# Editing a minibinder against a HIT family protein

The target is a HIT family protein from Glaciecola: MTFELDKRLQSDSFWVCKLSLSQVRLINDRQFIWCVLIPEINNVTEIIALNEAQQTELWKESGMLSRALKSGFSPDKLNVAAIGNIVSQLHVHHICRFKIDIAWPSPVWGRQPMIGYQQNKQVALSEKICELLKQQQVI

The starting minibinder: MEEMAREFLELMDKGDFEGLLEAVRRYVEGTDDEEVYALARAAFENFQKYAKTPEEKEKMARNLALLIYEVRGDRDLR

Predicted complex (target, then binder):
Amino acid sequence: MTFELDKRLQSDSFWVCKLSLSQVRLINDRQFIWCVLIPEINNVTEIIALNEAQQTELWKESGMLSRALKSGFSPDKLNVAAIGNIVSQLHVHHICRFKIDIAWPSPVWGRQPMIGYQQNKQVALSEKICELLKQQQVI
Amino acid sequence: MEEMAREFLELMDKGDFEGLLEAVRRYVEGTDDEEVYALARAAFENFQKYAKTPEEKEKMARNLALLIYEVRGDRDLR
């Protein structure tokens, strides 16, 4: 059975990489460095719908993404959240937060409209994040 | 990006918002003056409010430069 990414997630984001369980995508809002981790399992809307091995793998992958973002961008904080009130397919946000970012100290949701990336910038950033993730896997 | 961060630090530390706005505009190619203004205003106000130590001031200036470099600038910055 082929994994089907939610159409809103697909239209609002760009491909970064595939990990063992999840794909990583970059949200199309250049106001932030904002990734989502999406377990490639159909019909999963909550973390507890994953079995124990899958939950363990998800948290390992979240750790890898978090370390990649910290090493690459030195944010003041990472915001990590699973919300899903509009898009119910399980996706775990990982957002670099900077004290100078436009929403600080508030969460990024519900404050301002998204501002999309230019193609060359999103390609470069997505490739950088994917490379940083690969560095977390190769030790 | 070090030169960009040093310029932002100087301008924000001396309280020069108009200078900061002009500097950000130079590094961010765009037709949307509102986006440039919003970025500069947020960075300037948060710097004044939250940056207490020299180390914090330097980090905030570097972070502004990083956001411009990684996600917004049109120039081939490295």
């Amino acid at each position: 059975m082929t994994f089907e990414l939610d159409k809103r997630l697909q239209s609002d984001s760009f491909w970064v990489c595939k990990l063992s369980l999840s794909q990583v995508r970059l949200i199309n809002d250049r106001q932030f460095i904002w990734c989502v981790l999406i377990p490639e399992i159909n019909n999963v809307t909550e973390i507890i719908a994953l079995n124990e091995a899958q939950q363990t793998e998800l948290w390992k992958e979240s750790g890898m993404l978090s370390r990649a973002l910290k090493s690459g961008f030195s944010p003041d904080k990472l915001n990590v959240a699973a919300i899903g009130n509009i898009v119910s397919q399980l996706h775990v946000h990982h957002i670099c937060r900077f004290k100078i970012d436009i929403a600080w100290p508030s969460p990024v949701w519900g404050r301002q409209p998204m501002i999309g990336y230019q193609q060359n910038k999103q390609v470069a950033l997505s490739e950088k994040i994917c490379e940083l993730l690969k560095q977390q896997q190769v030790i | 990006m070090e030169e960009m961060a040093r310029e932002f630090l100087e301008l924000m530390d001396k309280g020069d918002f108009e200078g900061l706005l002009e500097a950000v505009r130079r590094y961010v190619e765009g037709t949307d003056d509102e986006e440039v203004y919003a970025l500069a205003r947020a960075a300037f106000e948060n710097f004044q409010k939250y940056a207490k130590t020299p180390e914090e001031k330097e980090k905030m200036a570097r972070n502004l430069a990083l956001l411009i470099y990684e996600v917004r600038g049109d120039r081939d910055l490295r």

Every structure and binding effect here is a computational prediction, not a measurement.

## Arginine 72 to isoleucine

Binder Arg72 only grazes target Arg30, Gln31 and Lys121. Does this edit raise predicted binding over the starting design?

Prediction: It doesn't; binding is flat. Ile72 just brushes target Arg30, so one marginal contact seems to replace another. The starting design remains the current lead.

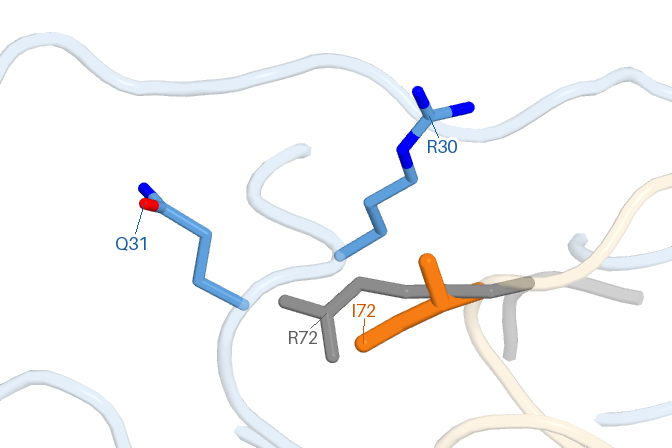
Arginine 72 to isoleucine near target Arg30 and Gln31, with the old side chain gray, the new one orange and target residues blue. These views use one predicted model apiece and draw its polar contacts as dashes; the text follows the consensus of the predictions, so the two can differ.

## Tyrosine 50 to alanine, leucine 67 to phenylalanine

Binder Tyr50 rests on target Trp104, and Leu67 on target Ile33, Phe98 and Ile100. If the current lead acquires both edits, which way does modelled binding move?

Prediction: Downward. Ala50 loses touch with the target, while Phe67 meets target Gln31, Phe32 and Phe98. Lost aromatic packing or the bulkier residue at 67 could be responsible.

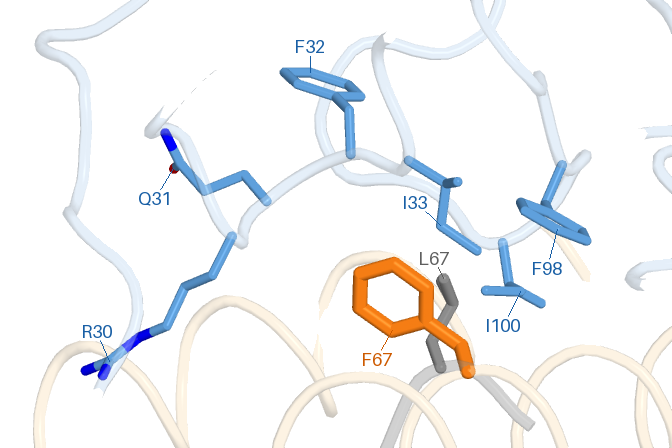
Leucine 67 to phenylalanine among target Gln31, Phe32, Ile33, Phe98 and Ile100.

## Alanine 43 to isoleucine

Binder Ala43 sits against target Ile100. Is this candidate predicted to improve on the current lead?

Prediction: No, it is a large step backward. The binder docks differently, with Ile43 against target Ile102. The original fit probably lacks room for a larger side chain.

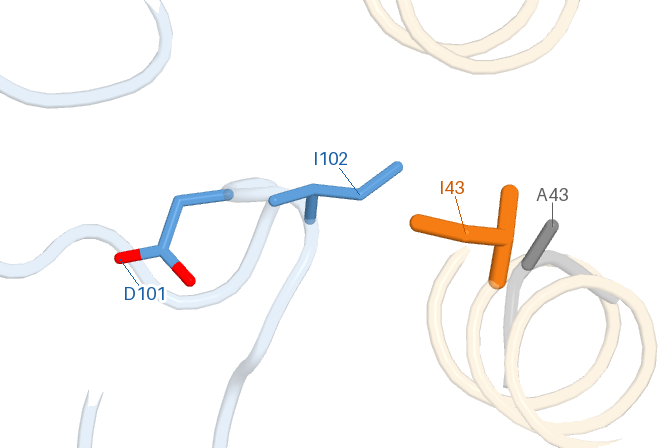
Alanine 43 to isoleucine near target Asp101 and Ile102, with the old binder laid onto the new pose.

## Glutamate 35 to glutamine, leucine 66 to methionine, arginine 72 and glycine 73 to leucine

Binder Glu35 forms a salt bridge with target Arg30 and touches Ile115. Leu66 meets target Phe73, Arg72 makes only glancing contact, and Gly73's backbone hydrogen-bonds to target Lys121. Should we expect a downgrade?

Prediction: Yes, a downgrade. Met66 adds target Ile33 and Phe98, and Leu72 leans on target Arg30. But Gln35 trades its salt bridge for a hydrogen bond and Leu73 loses the backbone bond, which may outweigh the added packing.

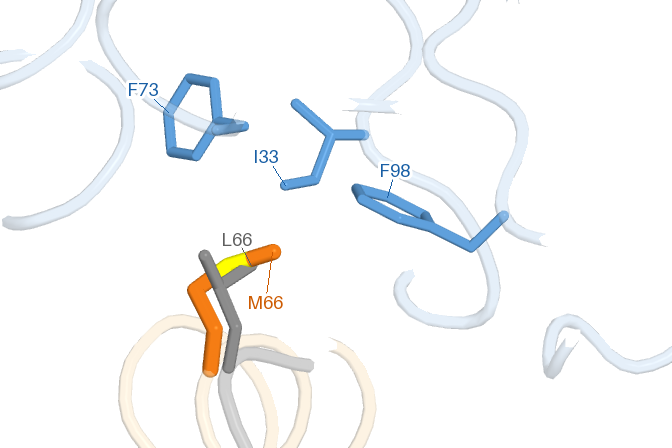
Leucine 66 to methionine beside target Ile33, Phe73 and Phe98.

## Lysine 59 to arginine

Binder Lys59 hydrogen-bonds to the backbone of target Ser74. Does arginine strengthen computed binding?

Prediction: It doesn't; binding holds level. Arg59 keeps that bond, adds one to target Pro75's backbone and pairs with target Asp76. Either positive side chain seems to serve here.

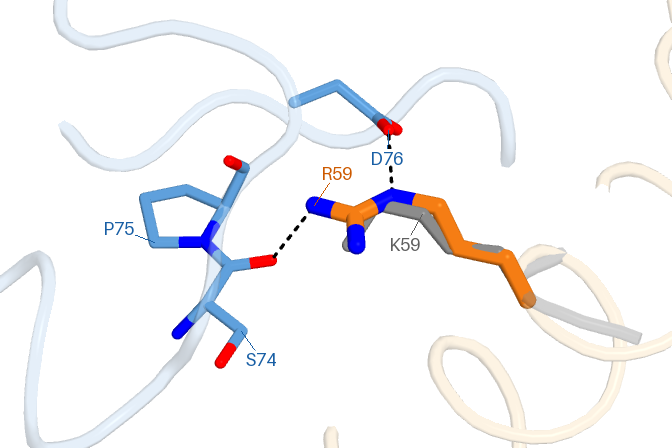
Lysine 59 to arginine beside target Ser74, Pro75 and Asp76.

## Asparagine 63 to aspartate, aspartate 74 to glycine

Binder Asn63 hydrogen-bonds to target Asp76 and lies against Phe98 and Ile100. Binder Asp74 skims target Lys121. Where would these edits take predicted binding?

Prediction: Upward, making this the current lead. Asp63 keeps its packing but puts a negative charge near target Asp76, while Gly74 still skims Lys121. Binder Lys59 gains a salt bridge to Asp76, perhaps easing the repulsion, but the contacts don't really explain the gain.

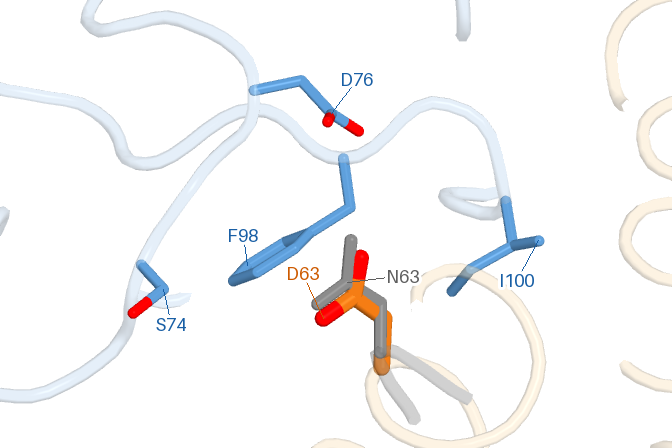
Asparagine 63 to aspartate near target Asp76, Phe98 and Ile100.

## Glutamate 35 to aspartate, alanine 43 to arginine, tyrosine 50 to histidine, glycine 73 to glutamate

Binder Glu35, Ala43 and Tyr50 engage target Arg30 and Ile115, Ile100, and Trp104, respectively. Gly73 now only brushes target Gln118 and Lys121. Is this candidate a predicted improvement?

Prediction: No, it falls far behind, with no reliable docking arrangement. Crowding at 43 is plausible, though any of the edits could contribute.

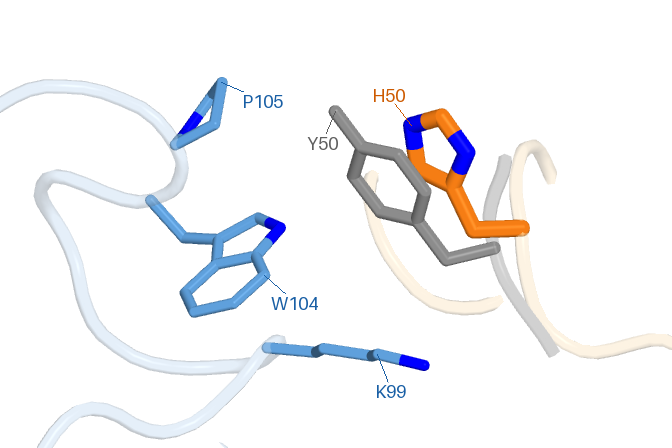
Tyrosine 50 to histidine near target Trp104 and Pro105, with the candidate laid onto the earlier design's pose.

## Glycine 30 to tyrosine, asparagine 46 to glutamate

Binder Gly30 lies in a loop without lasting target contact, and Asn46 hydrogen-bonds to target Lys99's backbone. Would this pair count as a predicted downgrade?

Prediction: Yes, a severe one, and the binder's placement becomes uncertain. Glutamate cannot donate asparagine's hydrogen bond, and tyrosine might strain the loop.

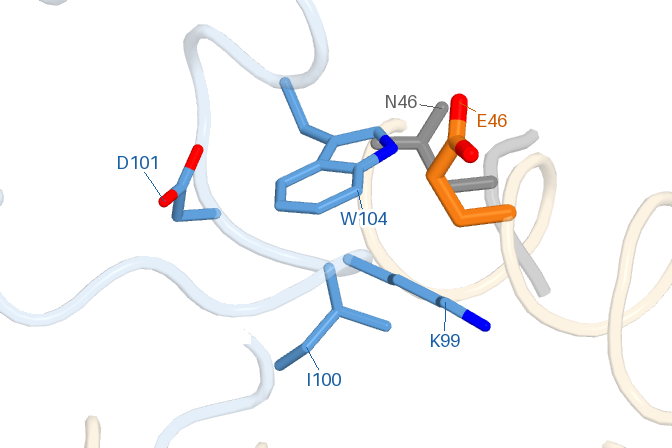
Asparagine 46 to glutamate near target Lys99, Ile100 and Asp101.

## Aspartate 63 to tyrosine, leucine 67 to threonine

Binder Asp63 and Leu67 both touch target Phe98 and Ile100, with Asp63 also near target Asp76. Do these edits raise modelled binding?

Prediction: They don't; they lower it sharply, and no convincing complex emerges. Tyrosine may be too bulky, or threonine too small and polar for this hydrophobic patch.

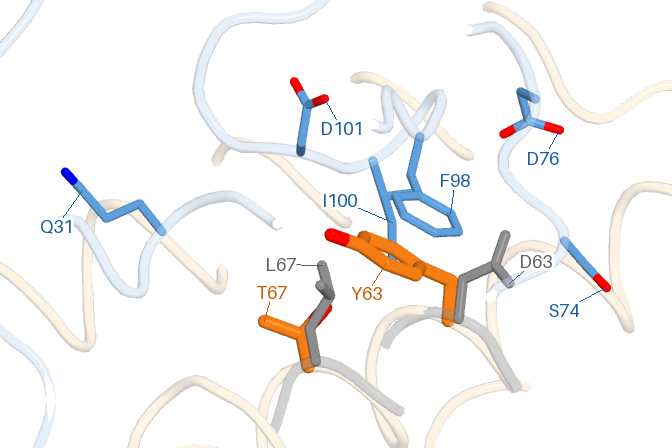
Aspartate 63 to tyrosine and leucine 67 to threonine near target Asp76, Phe98 and Ile100.

## Glutamate 29 and tyrosine 69 to aspartate

Binder Glu29 grazes target Gln118, and Tyr69 grazes target Lys121. With both edits, which way does computed binding go?

Prediction: Probably nowhere, so the current lead stays. Asp29 has no stable contact, and Asp69's backbone hydrogen-bonds to target Lys121. Both positions appear peripheral.

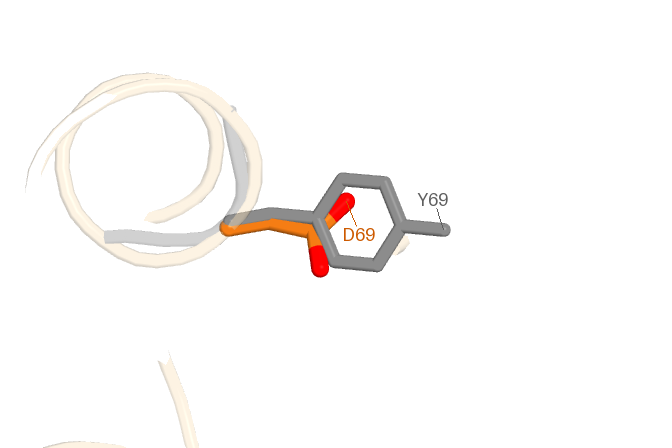
Tyrosine 69 to aspartate, with no target residue close enough to draw.

## Glutamate 70 to leucine

Binder Glu70 forms a salt bridge with target Lys128. Is leucine expected to improve on it?

Prediction: Yes, and this becomes the current lead. Leu70 settles against target Ile33 and Tyr117, contacts that binder Val71 gives up. Covering this hydrophobic surface is probably worth more than the salt bridge.

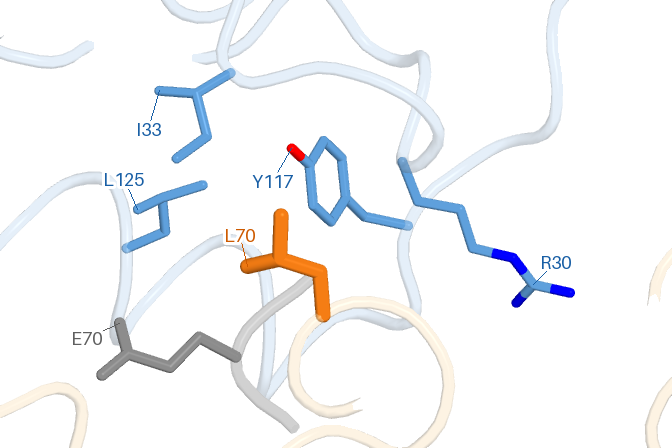
Glutamate 70 to leucine near target Ile33, Tyr117 and Leu125, with the old binder laid onto the new pose.

## Lysine 59 to arginine, leucine 64 to isoleucine

Binder Lys59 engages target Ser74 and Asp76, while Leu64 touches target Ile100. Is the pair a predicted downgrade?

Prediction: Yes, a large one. Arg59 keeps the salt bridge but loses target Ser74, and Ile64 still touches Ile100. Arginine alone was neutral in an earlier lead, so suspicion falls on the branched isoleucine or the combination.

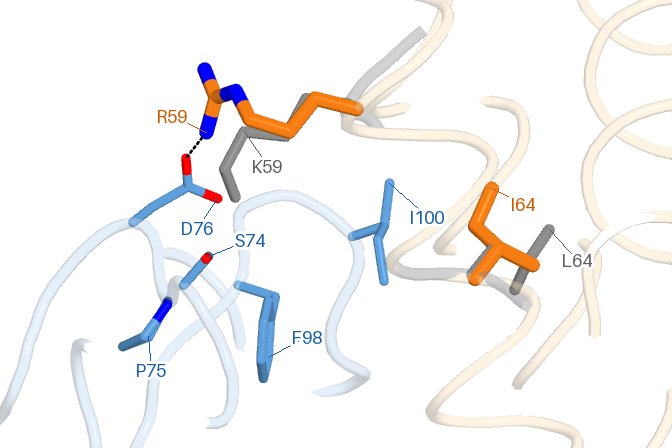
Lysine 59 to arginine and leucine 64 to isoleucine near target Ser74, Asp76 and Ile100.

## Methionine 12 to arginine, lysine 59 to leucine

Binder Met12 skims target Ile100, and Lys59 bonds with target Ser74 and Asp76. Does this candidate increase predicted binding?

Prediction: It doesn't; binding drops steeply, with no dependable pose. Leucine cannot make lysine's polar bonds, and Arg12 might also disturb the binder's fold.

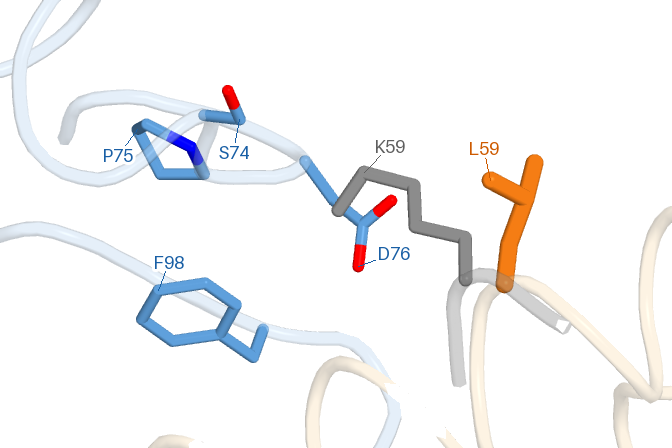
Lysine 59 to leucine near target Ser74, Pro75 and Asp76.

## Alanine 43 and arginine 72 to leucine

Binder Ala43 touches target Ile100, and Arg72's backbone now hydrogen-bonds to target Lys121. Where would two leucines send modelled binding?

Prediction: Far downward. Leu43 still meets Ile100, but binder Leu64 no longer does, and Leu72 exchanges its hydrogen bond for contact with target Arg30. Extra bulk at 43 may loosen the neighboring packing.

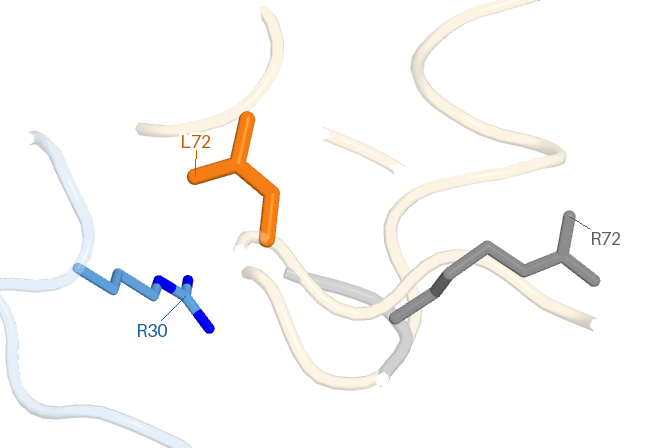
Arginine 72 to leucine beside target Arg30, with the old binder laid onto the new pose.

## Tyrosine 69 to aspartate, leucine 70 to valine, valine 71 to tryptophan, arginine 78 to alanine

Binder Leu70 covers target Ile33 and Tyr117, and Val71 touches target Arg30. Tyr69 and Arg78 have no persistent contacts. Is this a predicted improvement?

Prediction: Yes, and all four edits enter the current lead. Val70 adds target Leu125. Trp71 spreads across target Arg30, Gln31 and Ile115, and its backbone hydrogen-bonds to Arg30. Asp69 and Ala78 stay clear of the target. Broader packing plausibly outweighs the loss of binder Glu35's salt bridge.

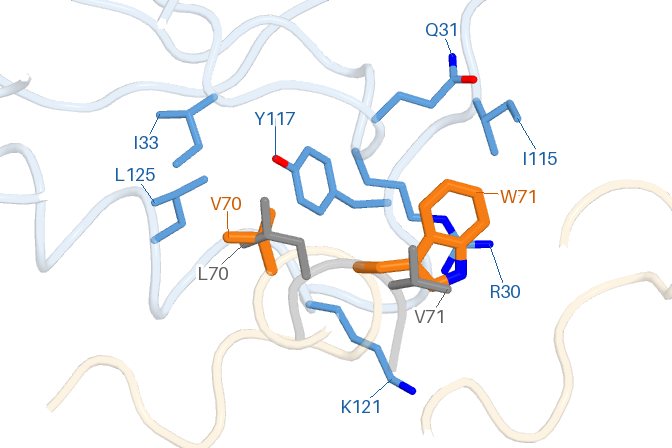
Leucine 70 to valine and valine 71 to tryptophan among target Arg30, Gln31, Ile33, Ile115, Tyr117 and Leu125.

## Methionine 12 to leucine, alanine 42 to glycine

Binder Met12 brushes target Ile100, and Ala42 rests on target Ile102. Should we expect a downgrade?

Prediction: No, essentially a lateral move, and the current lead stands. Neither new residue holds a target contact, suggesting the old ones contribute little.

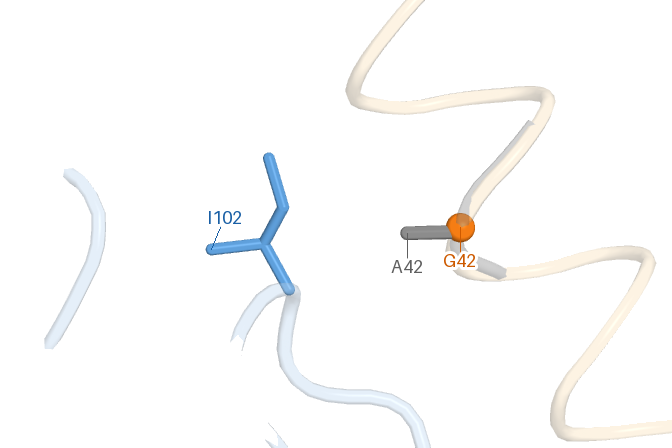
Alanine 42 to glycine beside target Ile102.

## Alanine 43 to leucine

Binder Ala43 still sits against target Ile100. Does leucine alone raise computed binding?

Prediction: It doesn't; it lowers it. Leu43 touches Ile100, but binder Leu64 again loses that contact. As with isoleucine, the space seems too tight.

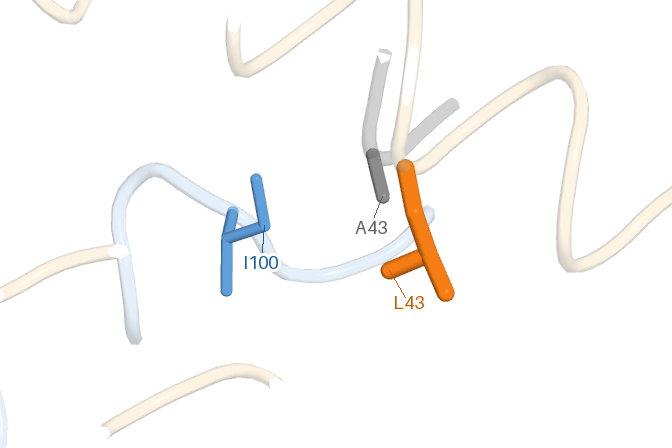
Alanine 43 to leucine against target Ile100.

## Tryptophan 71 to asparagine

Binder Trp71 covers target Arg30, Gln31 and Ile115. Which way would asparagine move predicted binding?

Prediction: Downward. Asn71 hydrogen-bonds to target Arg30 and binder Glu35 regains its salt bridge, but packing at 71 against target Gln31 and Ile115 disappears. The broad ring apparently matters more than these polar bonds.

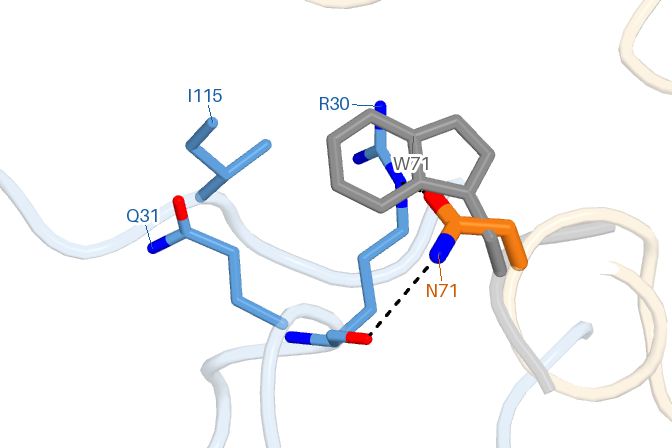
Tryptophan 71 to asparagine near target Arg30, Gln31 and Ile115.

## The best design and what the target wants

The best design carries Asp63, Asp69, Val70, Trp71, Gly74 and Ala78, and is predicted to bind far better than the start: MEEMAREFLELMDKGDFEGLLEAVRRYVEGTDDEEVYALARAAFENFQKYAKTPEEKEKMARDLALLIDVWRGGRDLA

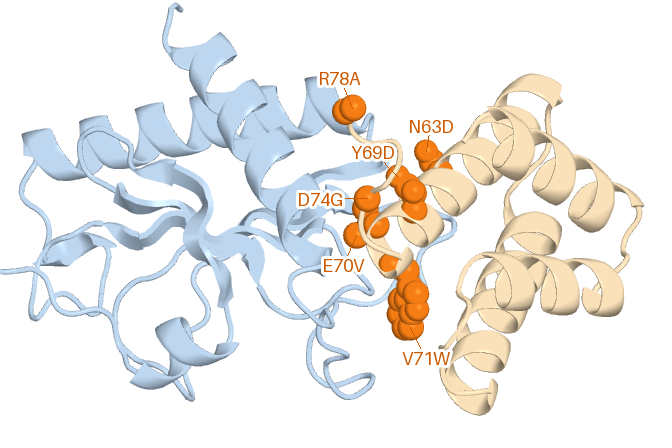
The final complex, with the target pale blue, the binder pale orange and side chains that differ from the start as orange spheres.

The predictions favor hydrophobic coverage from the binder's fourth helix. Position 70 suits leucine or valine against target Ile33 and Tyr117, and position 71 a broad ring across target Arg30, Gln31 and Ile115. Binder Met60, Leu64, Leu66 and Leu67 complete the packing around target Phe73, Phe98 and Ile100.

They also favor keeping a positive side chain at binder position 59 for target Ser74 and Asp76, Asn46 for the target's backbone, and Tyr50 against target Trp104. That evidence is less direct, since candidates lacking these features all carry other edits.

Above all, the predictions argue against enlarging binder Ala43, or trading the ring at 71 for a small polar side chain. Here, extra hydrogen bonds and salt bridges do not by themselves ensure stronger predicted binding.